Q: The target is a UspA-family nucleotide-binding universal stress protein from Mucilaginibacter, or one domain of it: MKTILIPVDFSDTNTNAIKYAADMGCDMPVKKIILLKSYYTSVYEQILPSPDFLLISADDIENERQKIEAQLKELMKKLKNRCHENIEIETVVSTEPIVRAIHNVVEDQHPDLMIVGGDMGHELSMIGEQIIEIAKSSPVKVLIIPPDCNYQKIEQALVPCDLEAVARLGVLKGLNTSHSWLNPKLMLLYVDPKKKHIGREAEFEASVKQLVNCYECKLHYSEDKNIVRGILNFATEQQVQMIIALPGKHSFFYNLTHSSITEALSLNARHPVLILK

The starting design is a 94-residue minibinder: SVLEEIKDIFYDDGLPKVFTIVKNVSLGFLESEEDMQEYLEALLEELRKFKASGEGDLKDPDKLEAVFEKVKEKFKGNKDIKEHTEIMIRTLFN

Predicted structure:
């Protein structure tokens, strides 16, 4: 049983992600899709240093809410026409900031997955501009849908990993335990630009065996000095339907000073990126 | 302002991404100006303490995490700010 949370900003990339979620619901037991619209003015942006600034009136707030309700109603009509009849669609309008609104919905309704649209720099959208913060702050796994990406049944998934990430492969067991659609063939891509895997292949294959009971797995290696390019090229060459990013602050997925590999994949992939927690 | 002082500290230490995350997560969670100011003042205080200690580099993720954990400890009694501190740590370090 799957409940999906989708933050909404009415952009084209957001609408594409919603269409993707609807089509995905045809292949899996999705019961509920929650469309969340956060309508909030930042407290720091509300500082009025000039007497010429007008405060937001009650009429302006109500007018904006009515516009949002009308947009959500139109979106629900399109989504209902695309979804299986058995899928419940709920709309939530929140006056809280987006991260807080997401966490409140997660506490109240326990979604299994959050889906957001990725922005490859073509569209100014509120969700697209904050996607990395939304994805990182999420307490649940996040699926990022690139622009113009149509749903395809997920038969092969790419899992980029390094030596540290092997210890975290156990998180993949949770994806398979609920008869979910996530039972793909796994392509484990060891990212090894320094060729440290040579002479250690048996060690890495032994580590992969812990997954054999859950998935069909194959181990591959990338020696590309540009780690992200190596991952994305491999994903395209193998025609995978999804890239799965493993969690962990002590892995190559994590970087505080530069764009992390997870961020770079989320912003640049032409494939859906599933960020595990 | 407090936010500009925090920005200067992170930029000087080569961590502009951390500042962006601090700004955006705080704007995405904290509703009241009072809570925002209180959180940012506590963060600035702990950053100043760390810089004065001479005990290392904020680029060390364990030391940076310790700064944010100290901020979290200050807000045990404020539900909203406490939750924000937990979200911030998750966003930065998980």
């Amino acid at each position: 049983m799957k409940t999906i949370l989708i933050p909404v900003d009415f952009s084209d990339t957001n609408t594409n992600a919603i269409k993707y979620a609807a089509d995905m619901g045809c292949d899996m037991p999705v019961k509920k899709i929650i469309l969340l619209k956060s309508y909030y003015t930042s407290v720091y942006e509300q500082i009025l240093p000039s007497p010429d600034f007008l405060l937001i009136s009650a009429d302006d707030i109500e007018n904006e809410r009515q516009k949002i309700e009308a947009q959500l109603k139109e979106l629900m009509k399109k989504l209902k026409n695309r979804c299986h009849e058995n899928i419940e669609i709920e709309t939530v309008v929140s006056t809280e900031p987006i991260v807080r609104a997401i966490h409140n919905v997660v506490e109240d309704q326990h979604p299994d997955l959050m889906i957001v649209g990725g922005d490859m720099g073509h569209e100014l959208s509120m969700i697209g501009e904050q996607i990395i913060e939304i994805a990182k702050s999420s307490p649940v796994k996040v699926l990022i849908i690139p622009p113009d990406c149509n749903y395809q049944k997920i038969e092969q998934a790419l899992v980029p990993c390094d030596l540290e990430a092997v210890a975290r492969l156990g998180v993949l067991k949770g994806l398979n335990t609920s008869h979910s659609w996530l039972n793909p063939k796994l392509m484990l891509l060891y990212v090894d630009p320094k060729k440290k895997h040579i002479g250690r292949e048996a060690e890495f294959e032994a580590s992969v065996k812990q997954l054999v009971n859950c998935y069909e797995c194959k181990l591959h290696y990338s020696e590309d000095k540009n780690i992200v390019r190596g991952i994305l090229n491999f994903a395209t060459e193998q025609q995978v339907q999804m890239i799965i990013a493993l969690p962990g602050k002590h892995s190559f997925f994590y970087n505080l000073t530069h764009s992390s590999i997870t961020e770079a994949l989320s912003l640049n992939a032409r494939h859906p990126v599933l960020i595990l927690k | 302002s407090v936010l500009e002082e925090i920005k200067d500290i992170f930029y000087d230490d080569g961590l502009p991404k951390v500042f962006t995350i601090v700004k955006n997560v705080s704007l995405g969670f904290l509703e009241s100006e009072e809570d925002m100011q209180e959180y940012l003042e506590a963060l600035l205080e702990e950053l100043r303490k760390f810089k004065a200690s001479g005990e290392g580099d904020l680029k060390d993720p364990d030391k940076l995490e310790a700064v944010f954990e100290k901020v979290k400890e200050k807000f045990k009694g404020n539900k909203d700010i406490k939750e924000h501190t937990e979200i911030m740590i998750r966003t930065l370090f998980n």

How does it sit?

A: All structures here are computed, and every binding outcome is inferred from them, not measured. Residues belong to the binder unless marked as the target's.

In helix 2, G28 hydrogen-bonds backbone to backbone with target V99 and R100, L27 rests against target Y44, and N24 hydrogen-bonds to target E133. Helix 5 lies along target H103, K136 and S137. Salt bridges link D80 to target R100 and helix 4's E65 to target K249.

Q: Is the candidate with K17W and F29I better, worse or tied?

A: Far worse, by prediction. In helix 2, K17 pairs with target E263, and F29 covers target V99 and R100. The candidate cannot be placed reliably, so losing either the charge or the ring may be responsible.

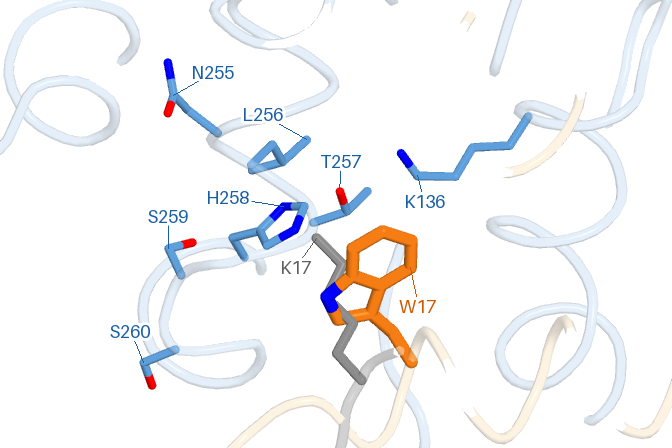
K17W near target K136 and N255 to S260, with the old side chain gray, the new one orange and target residues blue. Only one of the repeated predictions is pictured each time, with dashes for its possible hydrogen bonds; the text follows the consensus of the predictions, so the two can differ.

Q: Do F29R, R90L and N94L make a stronger binder, a weaker one, or no change?

A: A weaker one is predicted, with its placement uncertain. The F29 ring goes, as do hydrogen bonds from R90 in helix 5 to target H103 and the target S137 backbone. Terminal N94 only grazes the target, so probably matters less.

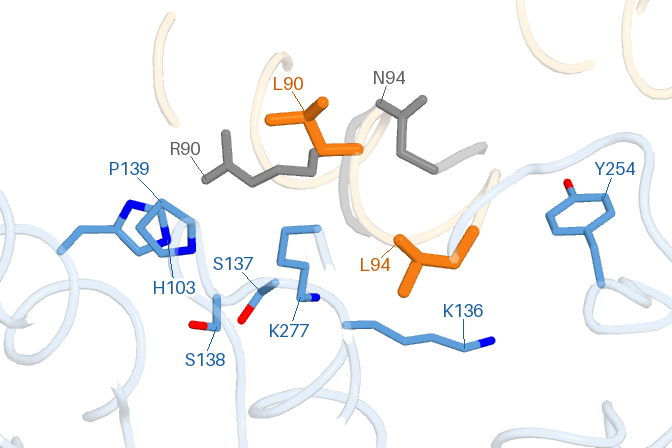
R90L and N94L, overlaid on the earlier pose, near target H103, S137 and Y254.

Q: Are G14N, V18K and L40W bad news for binding?

A: Yes, very bad in the prediction, which finds no dependable arrangement. Loop residue G14 and helix 2's V18 lack lasting target contacts, and helix 3's L40 only brushes target Y44, so the contacts don't explain this.

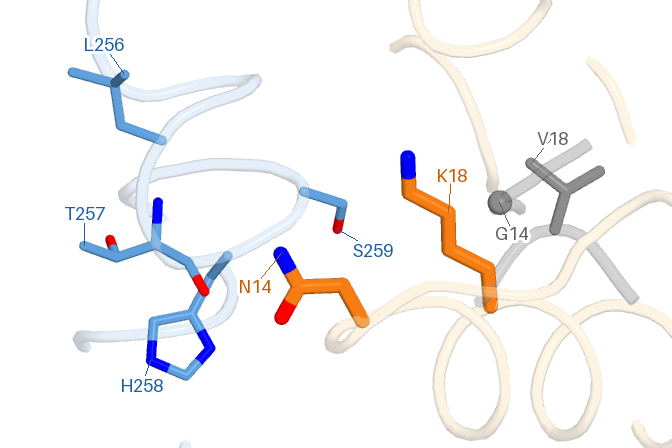
V18K and G14N near target L256 to S259.

Q: Would L3K and F29W tighten or loosen the grip?

A: Tighten it, as modelled, making this the best design so far. W29 retains target V99 and R100, reaches target H103 and adds a backbone hydrogen bond to target R100. The larger ring plausibly fills this patch better, though L3K in helix 1, which gives up a faint contact, may contribute.

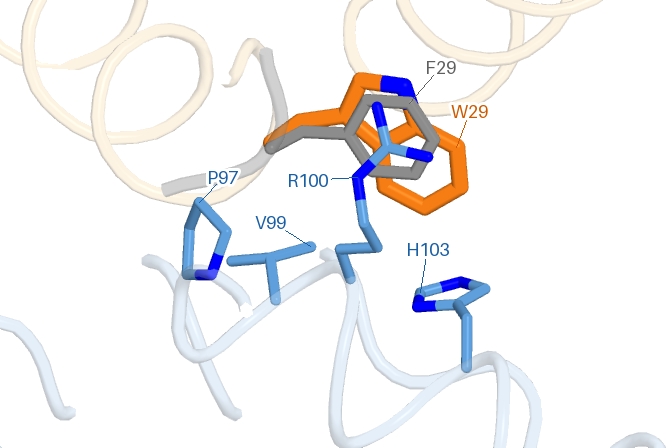
F29W beside target V99, R100 and H103.

Q: Are K3L and T20S likely to reinforce that design's interaction?

A: No, they are predicted to undermine it. L3 meets target Y44, and position 20 in helix 2 still skims target E133. Losses elsewhere may explain it: W29's backbone hydrogen bond, L15 against target L256, and P61 against target Y254.

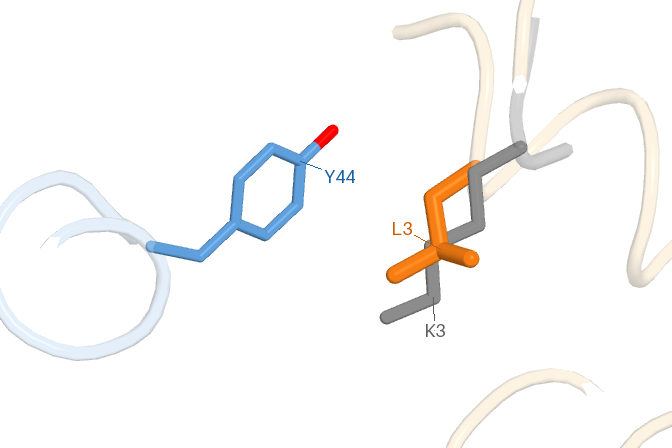
K3L near target Y44.

Q: Would L64A and F93R help or hurt?

A: Hurt badly, the prediction says, leaving no trustworthy pose. L64 in helix 4 and F93 in helix 5 both touch target L256. Shrinking one and charging the other probably strips that leucine of hydrophobic cover.

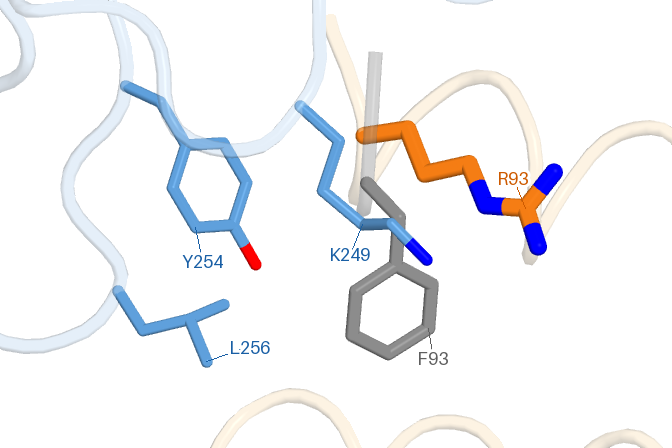
F93R, overlaid on the earlier pose, near target K249, Y254 and L256.

Q: How would you tag L15D, L30A, P61A and R90E: better, worse or tie?

A: Computed to be far worse, with no settled placement. Loop residue L15 and helix 4's P61 also cover target L256, while loop residue L30 contacts little. Aspartate suits a hydrophobic patch poorly, and glutamate cannot donate R90's hydrogen bond to the target S137 backbone; either could contribute.

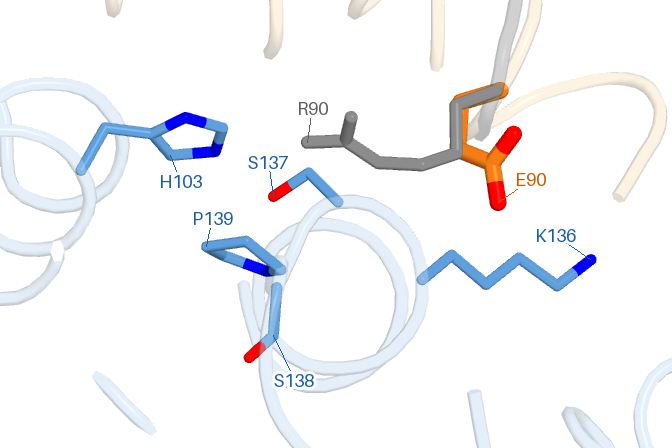
R90E near target H103 and K136 to P139.

Q: Where do V25N, L27Q, W29Q and K59H fall: stronger, weaker or unchanged?

A: Much weaker predicted binding, and an unresolved pose. Helix 2's V25, L27 and W29 lie against target E133, Y44 and V99 respectively, and loop residue K59 against target T257. Turning that helix face polar probably sacrifices its packing.

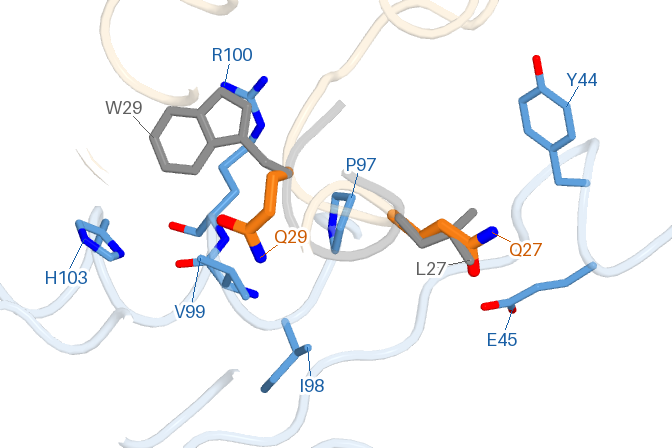
W29Q and L27Q, overlaid on the earlier pose, near target Y44, V99, R100 and H103.

Q: Do V18E, K59D, I87R and R90M spell bad news?

A: Yes, a large predicted loss, without a reliable pose. Charges replace V18 against target L256 and helix 5's I87 against target H103, K59 reverses charge, and methionine cannot supply R90's hydrogen bond. These effects cannot be separated.

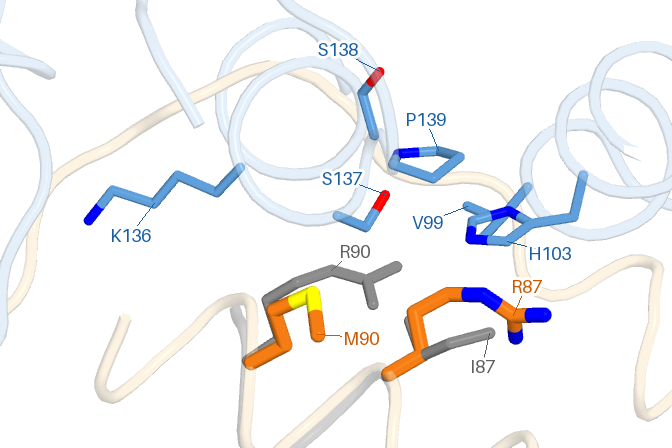
R90M and I87R, overlaid on the earlier pose, near target H103 and S137.

Q: Does the grip tighten or loosen with L30F, E31R and M36F?

A: It is predicted to tighten, and this becomes the best design so far. Loop residue E31 pairs with target R100 but sits near the like-charged target E96. R31 reverses that, bridging to the glutamate while lying against the arginine, perhaps a favorable trade. F30 remains peripheral and position 36 in helix 3 leaves target Y44, but no substitution is isolated.

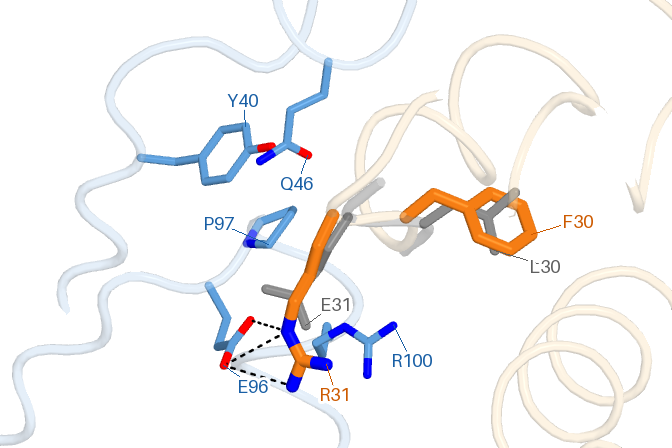
E31R and L30F near target Y40, E96, P97 and R100.

Q: Is the interaction likely to be reinforced by G14L and F30W?

A: No, it is expected to be severely undermined. L14 finds no lasting partner. W30 gains a backbone hydrogen bond to target Y40, but W29's hydrogen bond and R31's packing with target R100 vanish. The bulkier ring may disturb its neighbors.

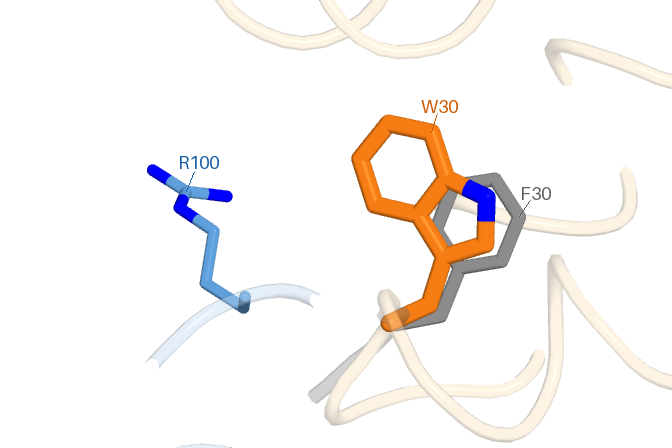
F30W near target R100.

Q: Do L27K and L92A help or hurt?

A: They hurt greatly in the model. K27 still reaches target Y44, though it may pay for burying a charge. Position 92 in helix 5 loses its backbone hydrogen bond to target Y254, yet neighboring F93 gains contacts, so the size of the drop is only partly explained.

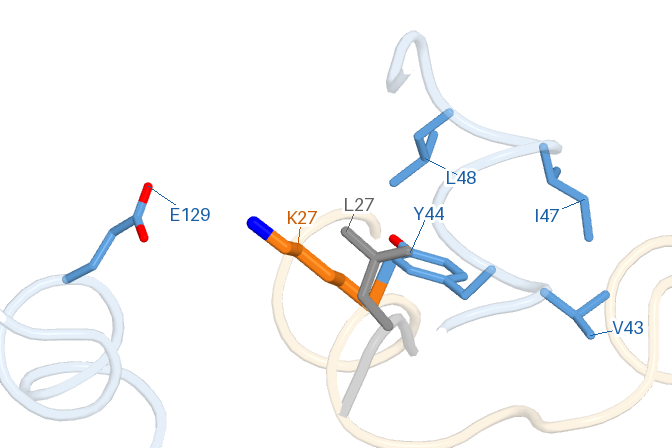
L27K near target Y44, I47 and L48.

Q: Better, worse or tie for E33Y, E65D, R90M and L92I?

A: Worse, as predicted. Y33 in helix 3 has no stable contact, and D65 keeps the bridge to target K249. Likelier costs are the hydrogen bonds lost from position 90 to the target S137 and S138 backbone, and from position 92 to target Y254.

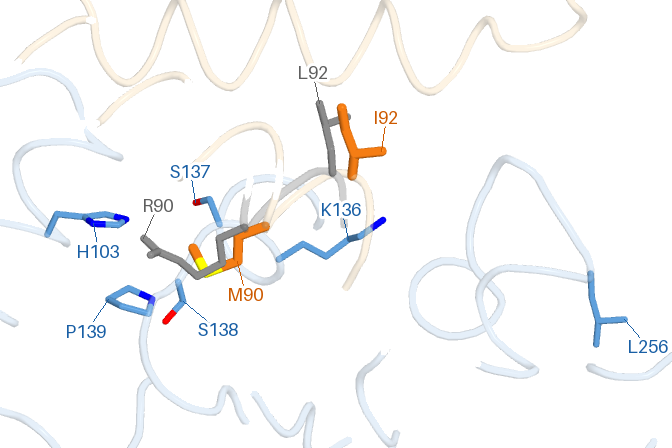
R90M and L92I near target S137, S138, P139 and L256.

Q: Would you sort N24S, E65Y and R90N as stronger, weaker or unchanged?

A: Weaker, by prediction. S24 touches target E133 without the hydrogen bond, Y65 loses the bridge to target K249, and the shorter N90 no longer reaches the target backbone. Together, these polar losses plausibly explain it.

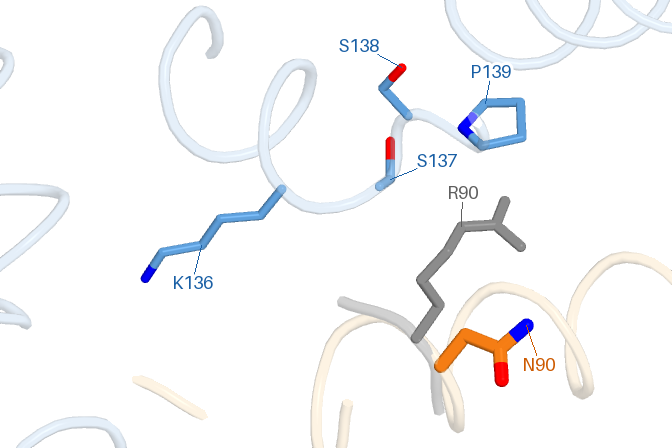
R90N near target K136 to P139.

Q: Is the candidate with K17N, T20S, N24F and Q37L bad news?

A: No, the prediction is good news, making it the best design so far. F24 trades a hydrogen bond for packing among target I98, V99, Q130, E133 and I134, a partly hydrophobic patch that should suit a ring. N17 exchanges the salt bridge for a hydrogen bond to the target T257 backbone, while S20 and L37 contact little or nothing. F24 is the likeliest contributor, though not tested alone.

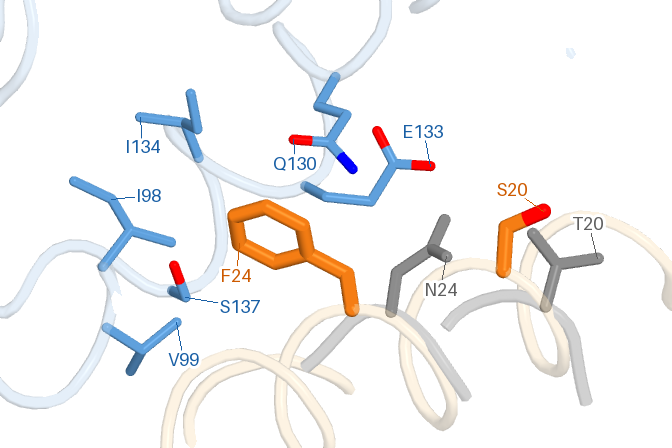
N24F and T20S near target I98, V99, E133 and I134.

Q: Would I21H, F24N and F36I tighten the hold or loosen it?

A: Loosen it sharply, as modelled, and the pose shifts. Helix 2's H21 and N24 hydrogen-bond to target E133 and E129 respectively, but F24's hydrophobic contacts disappear. So does the contact with target Y44 that F36 makes in the best design so far. The new polar bonds apparently cannot replace that packing.

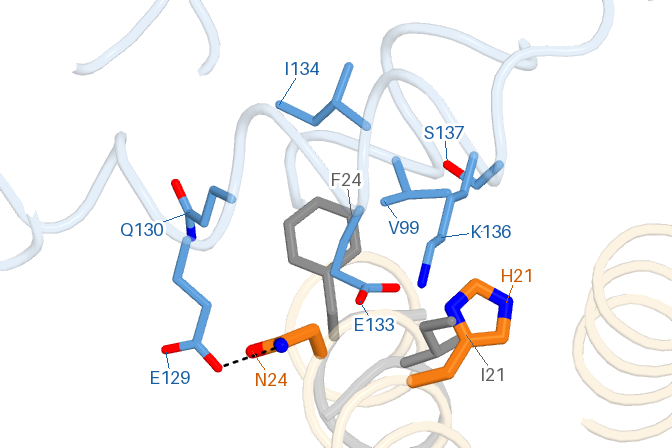
F24N and I21H near target V99, E129, E133 and K136.

Q: Which design is best overall?

A: The one carrying L3K, K17N, T20S, N24F, F29W, L30F, E31R, M36F and Q37L, predicted to bind far better than the start through a confidently modelled interface: SVKEEIKDIFYDDGLPNVFSIVKFVSLGWFRSEEDFLEYLEALLEELRKFKASGEGDLKDPDKLEAVFEKVKEKFKGNKDIKEHTEIMIRTLFN

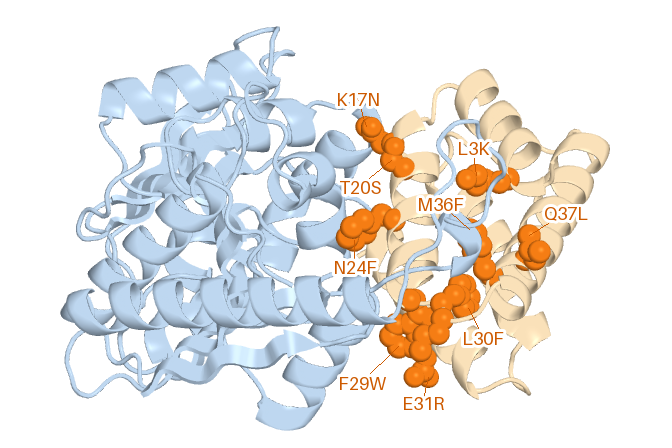
The final complex, target pale blue and binder pale orange, with side chains that differ from the start as orange spheres.

Q: What does this target want from a binder?

A: The predictions favor aromatic side chains flanking G28's backbone hydrogen bonds: F24 against target I98, V99 and I134, and W29 against target V99, R100 and H103. They favor hydrophobic L27 and F36 at target Y44, and I87 at target H103. Around these sit complementary charges, with R31 facing target E96, D80 facing target R100, and D62 and E65 facing target K249, plus R90 as a hydrogen-bond donor.

They disfavor polar replacements at 24, 27 and 29, replacing R90 or L92, and new charges near target L256. Each of those warnings comes from combined substitutions, so it is a pattern rather than a verdict on one residue.